Engineer: One arginine stands out on our target, the Host attachment protein from Chitinibacteraceae. It lies on a helix, and the starting minibinder sets an aspartate against it. Before numbering anything, here are the two chains.
Target sequence: MTKTWILAADASRARIFEVDGRTRLREIESFAHPEGRAQNREINTDAEGRYNSGSQAQGHSSQPKLDAAQHEAERFSRSLGGYLEQARVEHRYERLCLFAPPRFLGLMRSQLSKEAQRMVQEEVPKDISQLGMQEIADYLKRHGTLH
Starting minibinder: SREERIAEVKATFTPEELAAFEALHKAGDYLIKGSGEIEPLPDPGVREIFEKDPEAYQKFKKLVFLLMQ

In silico complex, binder last:
């Protein structure tokens, strides 16, 4: 029986579902990364006001704040990538489908091993991680991932 | 910047193409296959714009992968 795993994630949470050869869907893992949700509150970057002299002091803004948010998303995606690689080595899935907002989907692609990447059947750049189980099942049926 | 590149690519879309992309994107009504090709889900009116025009399809694909950067 072929095991397909569905990752539904964003920068602050992830849920993994298993589909066996029937239409049965079950949630098998959930992860939280609260720093991805509150990414700018803890790592507060004070954007300095522009200096009004004629020097080259223009252009600096909230970049450290954006870098910190990206750093937290990268940390979470790396943790998820490690989990998926260990599960692959343990033969817990043969097929993988990824659902995430576009930037996090790109991060996940970069954190997967080449072997795990070959198991990716479909990617959908949409955050469904907040949906209830029935809503996720209905969404997956629309995509043909579930019968 | 990423935002500037996104805006430049969107500017190459016709208004009809952009409206179709945004409808598909908001609904999550397309998928990326393991090959890297993009498949809009069945919605006869919206997906046809990209299926019957190779240039429109390539702009759509470019925008999707740019959003993932």
């Amino acid at each position: 029986m072929t095991k397909t795993w569905i990752l539904a994630a964003d920068a602050s949470r992830a849920r993994i579902f298993e589909v066996d050869g029937r239409t049965r869907l079950r949630e098998i893992e959930s992860f939280a990364h609260p720093e991805g949700r509150a990414q700018n509150r803890e790592i507060n970057t004070d954007a300095e006001g522009r200096y009004n002299s004629g020097s080259q002091a223009q252009g600096h803004s909230s970049q450290p704040k954006l870098d910190a948010a990206q750093h937290e998303a990268e940390r979470f995606s790396r943790s998820l990538g490690g989990y998926l690689e260990q599960a692959r080595v343990e033969h817990r899935y043969e097929r993988l489908c990824l659902f995430a907002p576009p930037r996090f989907l790109g991060l996940m692609r970069s954190q997967l091993s080449k072997e795990a990447q070959r198991m990716v059947q479909e990617e959908v750049p949409k955050d469904i991680s907040q949906l209830g189980m029935q809503e996720i099942a209905d969404y997956l049926k629309r995509h043909g991932t579930l019968h | 910047s990423r935002e500037e590149r996104i805006a430049e690519v969107k500017a190459t879309f016709t208004p009809e193409e952009l409206a179709a992309f945004e409808a598909l994107h908001k609904a999550g009504d397309y998928l990326i296959k393991g090959s890297g090709e993009i498949e809009p889900l069945p919605d006869p009116g919206v997906r046809e714009i990209f299926e019957k025009d190779p240039e429109a399809y390539q702009k759509f694909k470019k925008l999707v992968f740019l959003l993932m950067q």

Analyst: That arginine is the target's Arg142, and the binder's Asp29 forms a salt bridge with it. Next to Asp29, the binder's first strand, Tyr30 to Lys33, runs along the target strand Glu122 to Pro125. The binder's last helix places Leu67 and Met68 on a target helix around Pro102 and Arg109. All of this, structures and binding outcomes alike, is estimated from computed models, and no experiment has tested it.

Engineer: The first round makes two replacements: threonine in place of Leu31, mid-strand, and alanine in place of Gly34, in the loop just after. What is the expected binding outcome?

Analyst: Probably improved binding, by a large margin. Leu31 packs on the target's Glu122. Thr31 packs on Glu122 and Val124 and adds a hydrogen bond to His143. Ala34 keeps the backbone pairing with Gln121 and gains some packing there. A small polar side chain plausibly suits this mixed surface better than leucine, but the two replacements aren't separated. Both carry forward in the current lead.

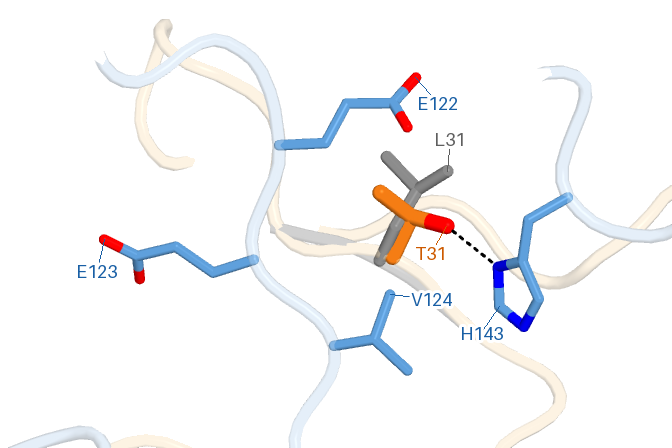
Threonine in place of Leu31 in orange, the old leucine in gray, and target residues Glu122, Glu123, Val124 and His143 in blue. Throughout, dashed lines are the polar contacts of just the one model drawn; the description keeps to bonds found in a majority of the models.

Engineer: Next, asparagine in place of Tyr30, at the start of the strand. Is this variant likely to gain or lose affinity?

Analyst: Likely to lose affinity, and heavily. Tyr30 packs on the target's Pro125. With Asn30 the model no longer settles on a reliable placement, so there are no new contacts to read. Asparagine is smaller and not aromatic, which probably leaves the proline poorly covered. The lead stands.

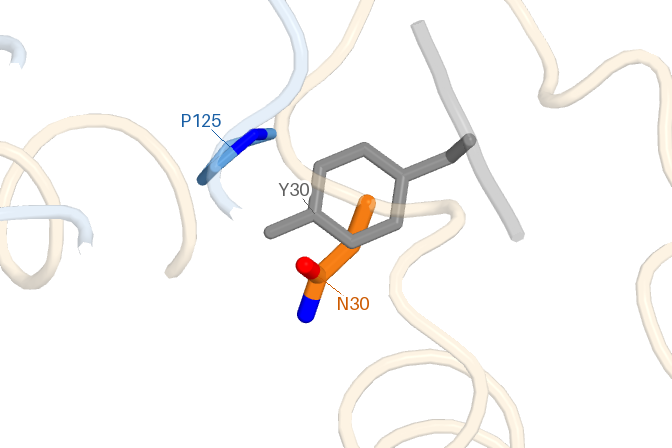
Asparagine in place of Tyr30, laid onto the earlier design's pose, with target residue Pro125.

Engineer: This round pairs glutamate in place of Lys33, at the strand's end, with methionine in place of Gln69, at the chain's end. Is it worse at binding than the current lead?

Analyst: Yes, it is predicted to be much worse. Lys33 forms a salt bridge with the target's Glu122; Glu33 only grazes Gln121, and the whole binder shifts. Residue 69 keeps its backbone hydrogen bond to Arg103. Placing a negative charge near Glu122 is the likelier problem, though the pair is untested apart. The lead is unchanged.

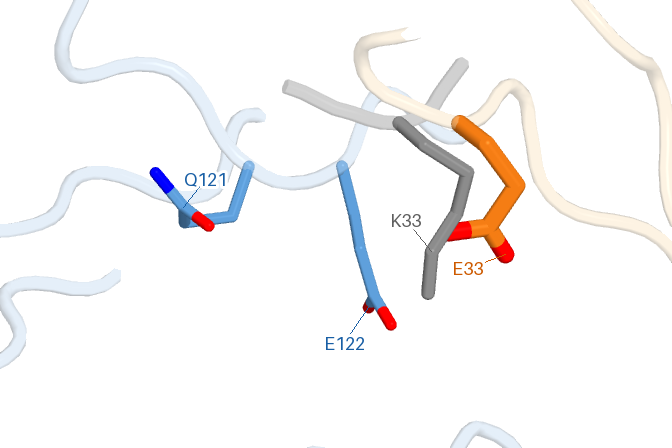
Glutamate in place of Lys33, with target residues Gln121 and Glu122.

Engineer: Now tyrosine in place of Ile32, mid-strand, with lysine in place of Met68, on the last helix. What is the expected outcome?

Analyst: Probably strongly diminished binding. Ile32 pairs backbone to backbone with the target's Glu123 and packs on it, while Met68 packs on Pro102, Leu105, Gly106 and Arg109. The variant has no dependable placement. Lysine brings positive charge towards Arg109, a plausible cost, but either replacement could be responsible. The lead keeps Ile32 and Met68.

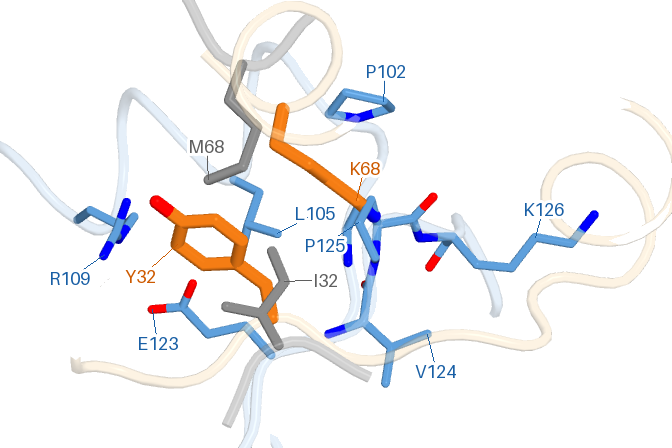
Tyrosine in place of Ile32 and lysine in place of Met68, laid onto the earlier design's pose, with target residues including Pro102, Leu105, Arg109, Glu123 and Pro125.

Engineer: Glutamate in place of Lys26, on the second helix, comes with serine in place of Phe65, on the last helix. Does this variant gain or lose affinity?

Analyst: It is likely to lose affinity, though less drastically. Residue 26 holds the target's Lys126 through its backbone, and that bond survives. Phe65 has only a slight contact with Arg109, which Ser65 gives up. Elsewhere, Ala34 loses its pairing with Gln121 and Met68 its packing on Arg109. Small, polar serine may support the helix less well, but the two effects can't be separated. The lead holds.

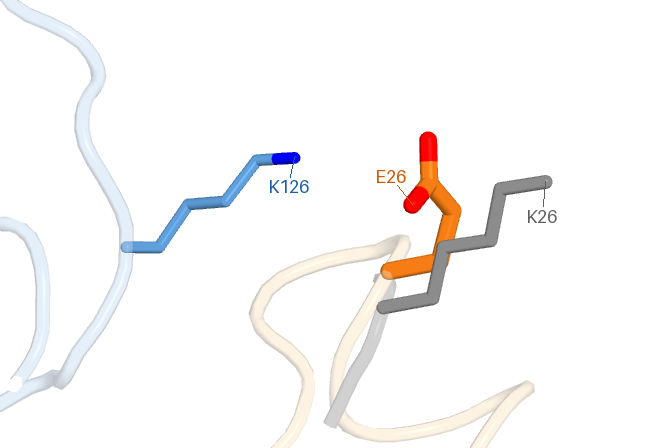
Glutamate in place of Lys26, with target residue Lys126.

Engineer: Two replacements again: phenylalanine in place of His25, on the second helix, and leucine in place of Phe65. Is this one worse than the current lead?

Analyst: Yes, much worse by prediction. His25 packs on the target's Pro102 and Phe65 lightly meets Arg109, but the variant gives no trustworthy placement to compare. Phenylalanine lacks histidine's polarity, which may matter, yet the contacts don't settle which replacement hurts. The lead remains.

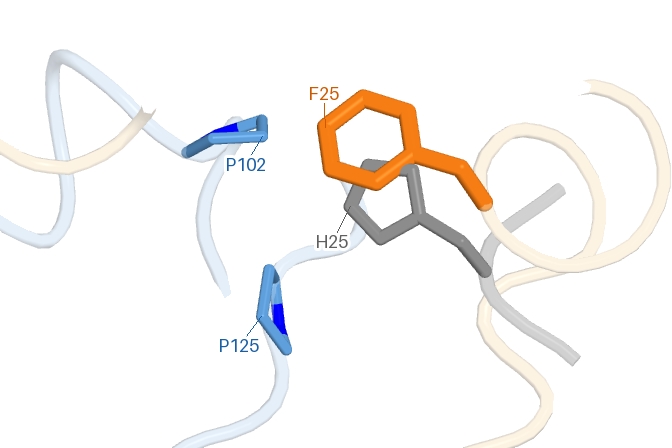
Phenylalanine in place of His25, with target residues Pro102 and Pro125.

Engineer: Asparagine in place of Val46, on the third helix, is a single replacement. What is the expected outcome?

Analyst: Probably improved binding, by a clear step. Neither Val46 nor Asn46 has a lasting contact with the target, so the interface doesn't explain the gain. Any benefit would have to be indirect. Asn46 joins the current lead.

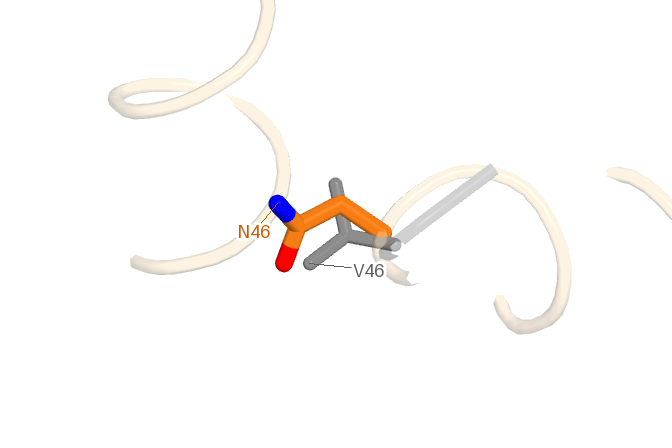
Asparagine in place of Val46, with no target residue close enough to be drawn.

Engineer: Tyrosine in place of Arg2, on the first helix, now joins methionine in place of Ile32. Gain or loss of affinity?

Analyst: Likely a large loss. Arg2 packs on the target's Arg103 despite their matching charges, and Ile32 pairs with Glu123 while packing on it and Pro125. The variant's placement is too uncertain to show what replaces these contacts. Methionine is also hydrophobic, so if it is at fault, shape may matter as well as greasiness. The lead stays put.

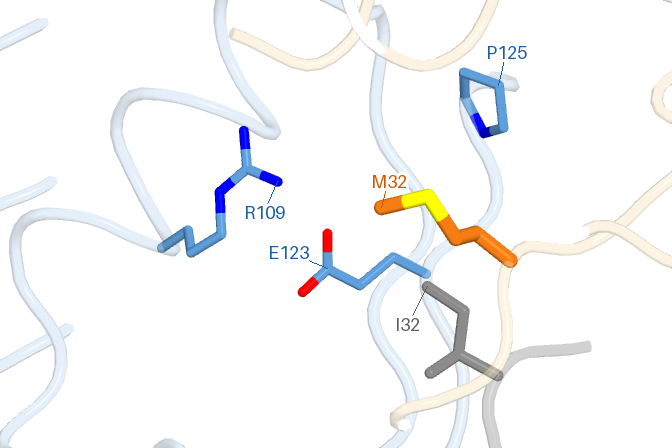
Methionine in place of Ile32, with target residues Arg109, Glu123 and Pro125.

Engineer: Phenylalanine in place of Tyr30 removes just a hydroxyl. Is it worse than the current lead?

Analyst: Yes, it is predicted to be plainly worse. Phe30 still packs on the target's Pro125, and the binder's His25 even gains packing on Pro102. The listed contacts don't account for the loss; the missing hydroxyl is the only chemical difference, so it presumably contributes something they don't show. Tyr30 stays in the lead.

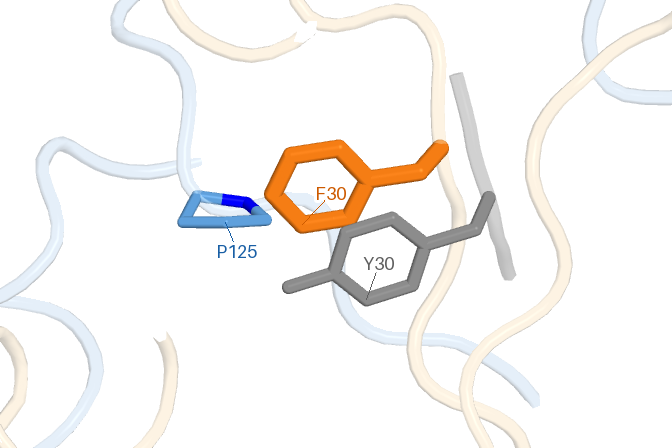
Phenylalanine in place of Tyr30, with target residue Pro125.

Engineer: Aspartate in place of Ile32 is paired with tryptophan in place of Val64, on the last helix. What is the expected outcome?

Analyst: Probably severely diminished binding. Ile32 packs on the target's Glu123 and Pro125, and Val64 merely brushes Pro125. No reliable placement emerges for the variant. Aspartate puts a negative charge beside Glu123, a likely penalty, though the bulky tryptophan may share the blame. The lead is untouched.

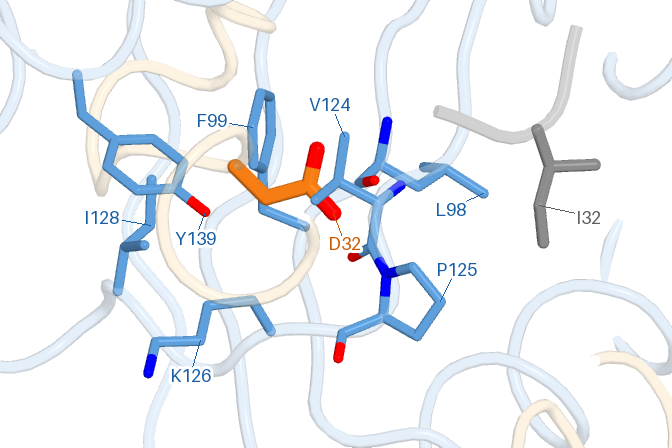
Aspartate in place of Ile32, laid onto the earlier design's pose, with target residues including Val124, Pro125, Lys126 and Tyr139.

Engineer: Histidine in place of Thr31 returns to the middle of the strand. Does it gain or lose affinity?

Analyst: Likely to lose a great deal. Thr31 packs on the target's Glu122 and Val124 and hydrogen-bonds to His143; His31 keeps only the packing on Glu122. The Lys33 salt bridge with Glu122 and the Ala34 pairing with Gln121 also disappear. Histidine is probably too bulky here. Thr31 remains in the lead.

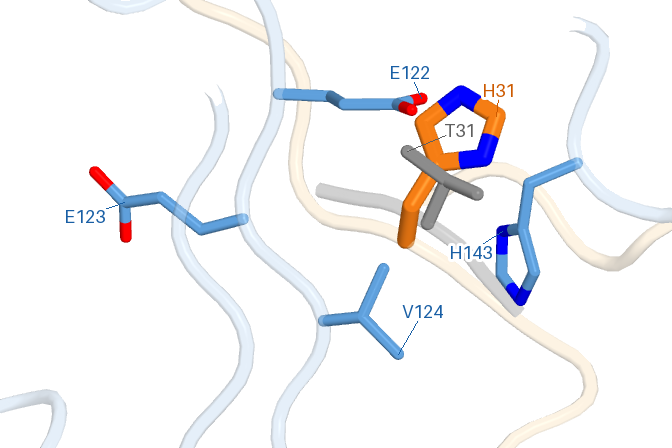
Histidine in place of Thr31, with target residues Glu122, Glu123, Val124 and His143.

Engineer: Threonine in place of Leu41, in a loop. Is it worse than the current lead?

Analyst: No, it is predicted to be about equivalent. Leu41 packs on the target's Arg142 and His143, and Thr41 keeps only His143. The smaller side chain gives up some contact at no visible cost, so this spot seems forgiving. With no gain, the lead keeps Leu41.

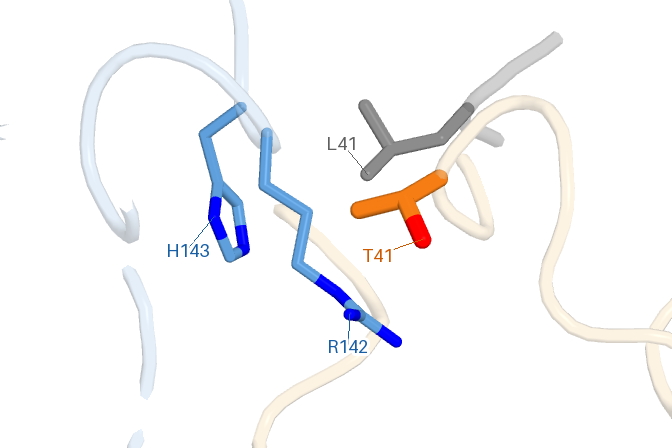
Threonine in place of Leu41, with target residues Arg142 and His143.

Engineer: Glutamine in place of His25 comes with tryptophan in place of Tyr30. What is the expected outcome?

Analyst: Probably much weaker binding. In the lead, His25 lightly touches the target's Pro102 and Pro125, while Tyr30 packs on Pro125. The variant's placement can't be trusted. Tryptophan is aromatic but larger than tyrosine, so size may be the trouble, unless the glutamine is. The lead is retained.

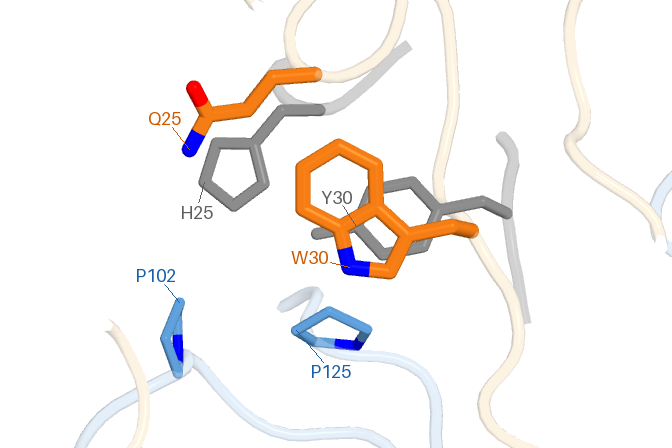
Glutamine in place of His25 and tryptophan in place of Tyr30, with target residues Pro102 and Pro125.

Engineer: Tyrosine in place of Leu41 tries an aromatic in that loop. Gain or loss?

Analyst: Likely a moderate loss of affinity. Tyr41 keeps the packing on the target's Arg142 and His143 and adds a hydrogen bond to Arg142's backbone. On contacts alone it looks richer, so they don't explain the result. Leu41 stays.

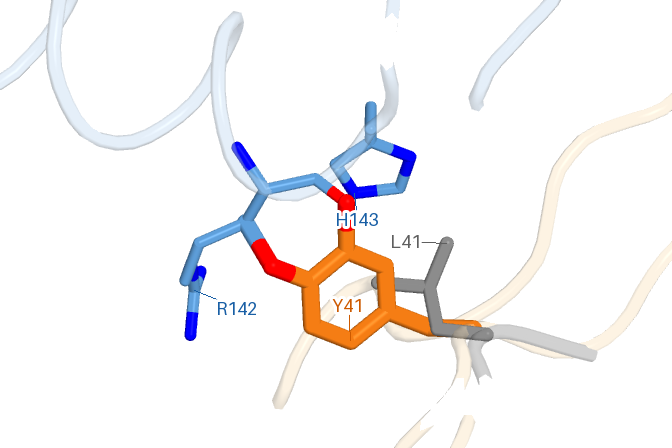
Tyrosine in place of Leu41, with target residues Arg142 and His143.

Engineer: Glutamate in place of Asp29, in the loop before the strand, is combined with phenylalanine in place of Tyr30. Is this worse than the lead?

Analyst: Yes, far worse by prediction. Asp29's salt bridge with the target's Arg142 and Tyr30's packing on Pro125 have no dependable counterpart in the variant. Phenylalanine alone costs less than this, so the longer glutamate probably adds harm even with its charge kept. The lead is unchanged.

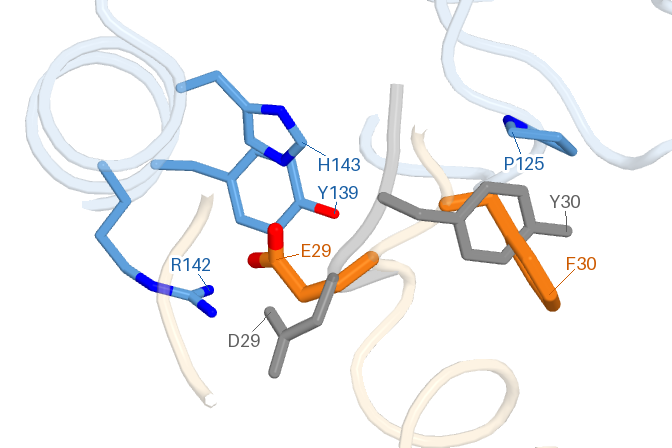
Glutamate in place of Asp29 and phenylalanine in place of Tyr30, laid onto the earlier design's pose, with target residues Pro125, Tyr139, Arg142 and His143.

Engineer: Tryptophan in place of Asp29, on its own. What is the expected outcome?

Analyst: Probably greatly diminished binding. The salt bridge with the target's Arg142 needs a negative charge, and tryptophan has none. The model finds no convincing placement, which fits losing that anchor. Asp29 stays in the lead.

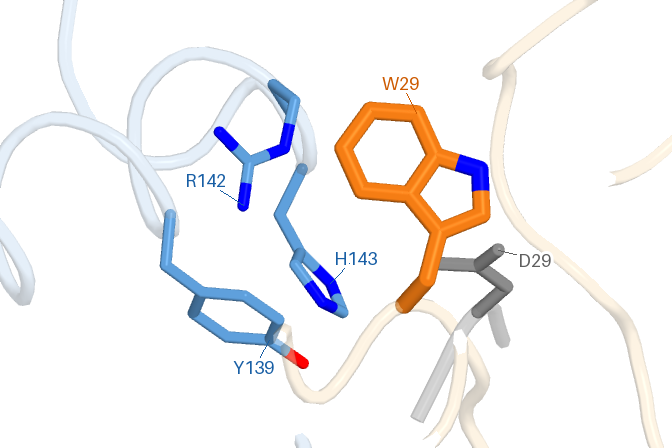
Tryptophan in place of Asp29, with target residues Tyr139, Arg142 and His143.

Engineer: Glutamate in place of Lys33 returns, now with tyrosine in place of Leu67, on the last helix. Gain or loss?

Analyst: Likely a clear loss of affinity. Tyr67 still packs on the target's Pro102, as Leu67 does. Glu33 again swaps the salt bridge with Glu122 for a faint touch on Gln121, so the reversed charge is the likelier cause, though not an isolated one. The lead holds.

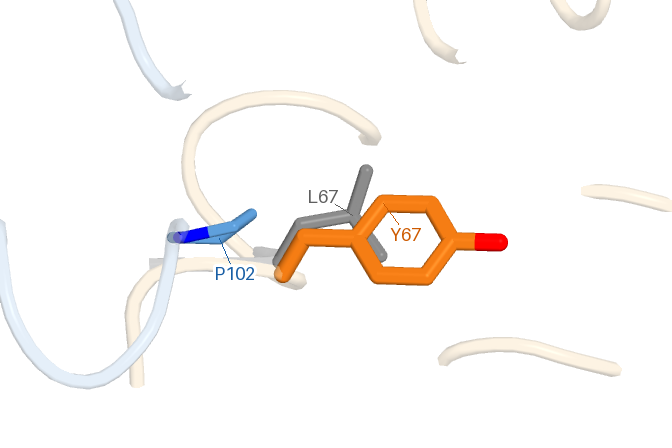
Tyrosine in place of Leu67, with target residue Pro102.

Engineer: Tryptophan in place of Arg2 is paired with tyrosine in place of Gly28, in the loop after the second helix. Is it worse than the current lead?

Analyst: Yes, it is predicted to be much worse. Arg2 packs on the target's Arg103, and Gly28 makes backbone hydrogen bonds to Tyr139 and His143. The variant has no credible placement. A large side chain where glycine has none may well crowd this loop, but the tryptophan could contribute too.

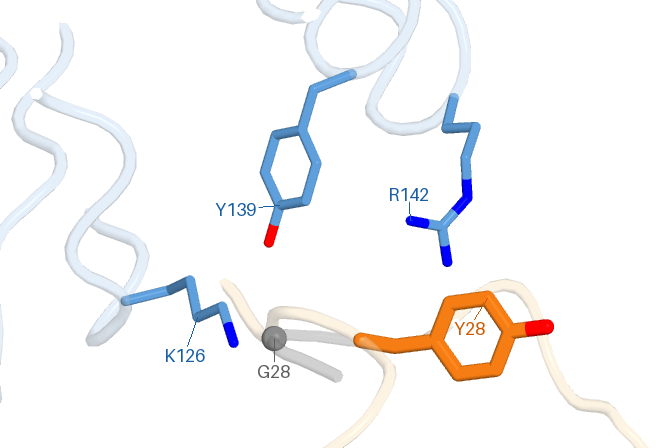
Tyrosine in place of Gly28, laid onto the earlier design's pose, with target residues Lys126, Tyr139 and Arg142.

Engineer: So which design stands as the overall best?

Analyst: The one carrying Thr31, Ala34 and Asn46, predicted to bind far better than the start.
Final design: SREERIAEVKATFTPEELAAFEALHKAGDYTIKASGEIEPLPDPGNREIFEKDPEAYQKFKKLVFLLMQ

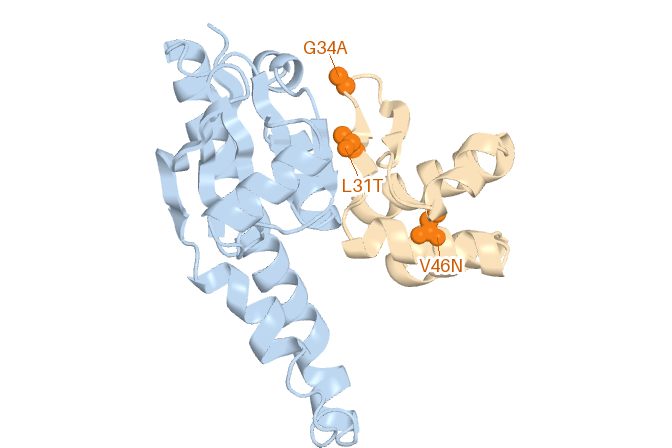
The whole final complex, target in pale blue and binder in pale orange, with the side chains that differ from the start as orange spheres.

Engineer: What does this target want from a binder?

Analyst: The predictions favor an acid at binder position 29, specifically aspartate, facing the target's Arg142. Position 30 wants tyrosine against Pro125: asparagine and phenylalanine each lose alone, and tryptophan loses in a pair. Position 31 favors a small polar threonine near Glu122, Val124 and His143, and histidine there costs heavily. Position 32 seems to want isoleucine, since tyrosine, methionine and aspartate all fail, though always with a partner replacement. Position 33 favors a positive charge towards Glu122; glutamate loses in both its pairings.

On the last helix, keeping Leu67 and Met68 hydrophobic against Pro102 and its neighbors looks sensible, but their replacements are never tested alone. The same doubt covers keeping Gly28 small and Arg2 in place. Position 41 tolerates threonine but not tyrosine, a warning that extra contacts don't guarantee a better prediction. Asn46 helps without touching the target, so positions outside the interface deserve attention too. Above all, avoid negative charge facing Glu122 and Glu123, and avoid disturbing the strand that pairs with them.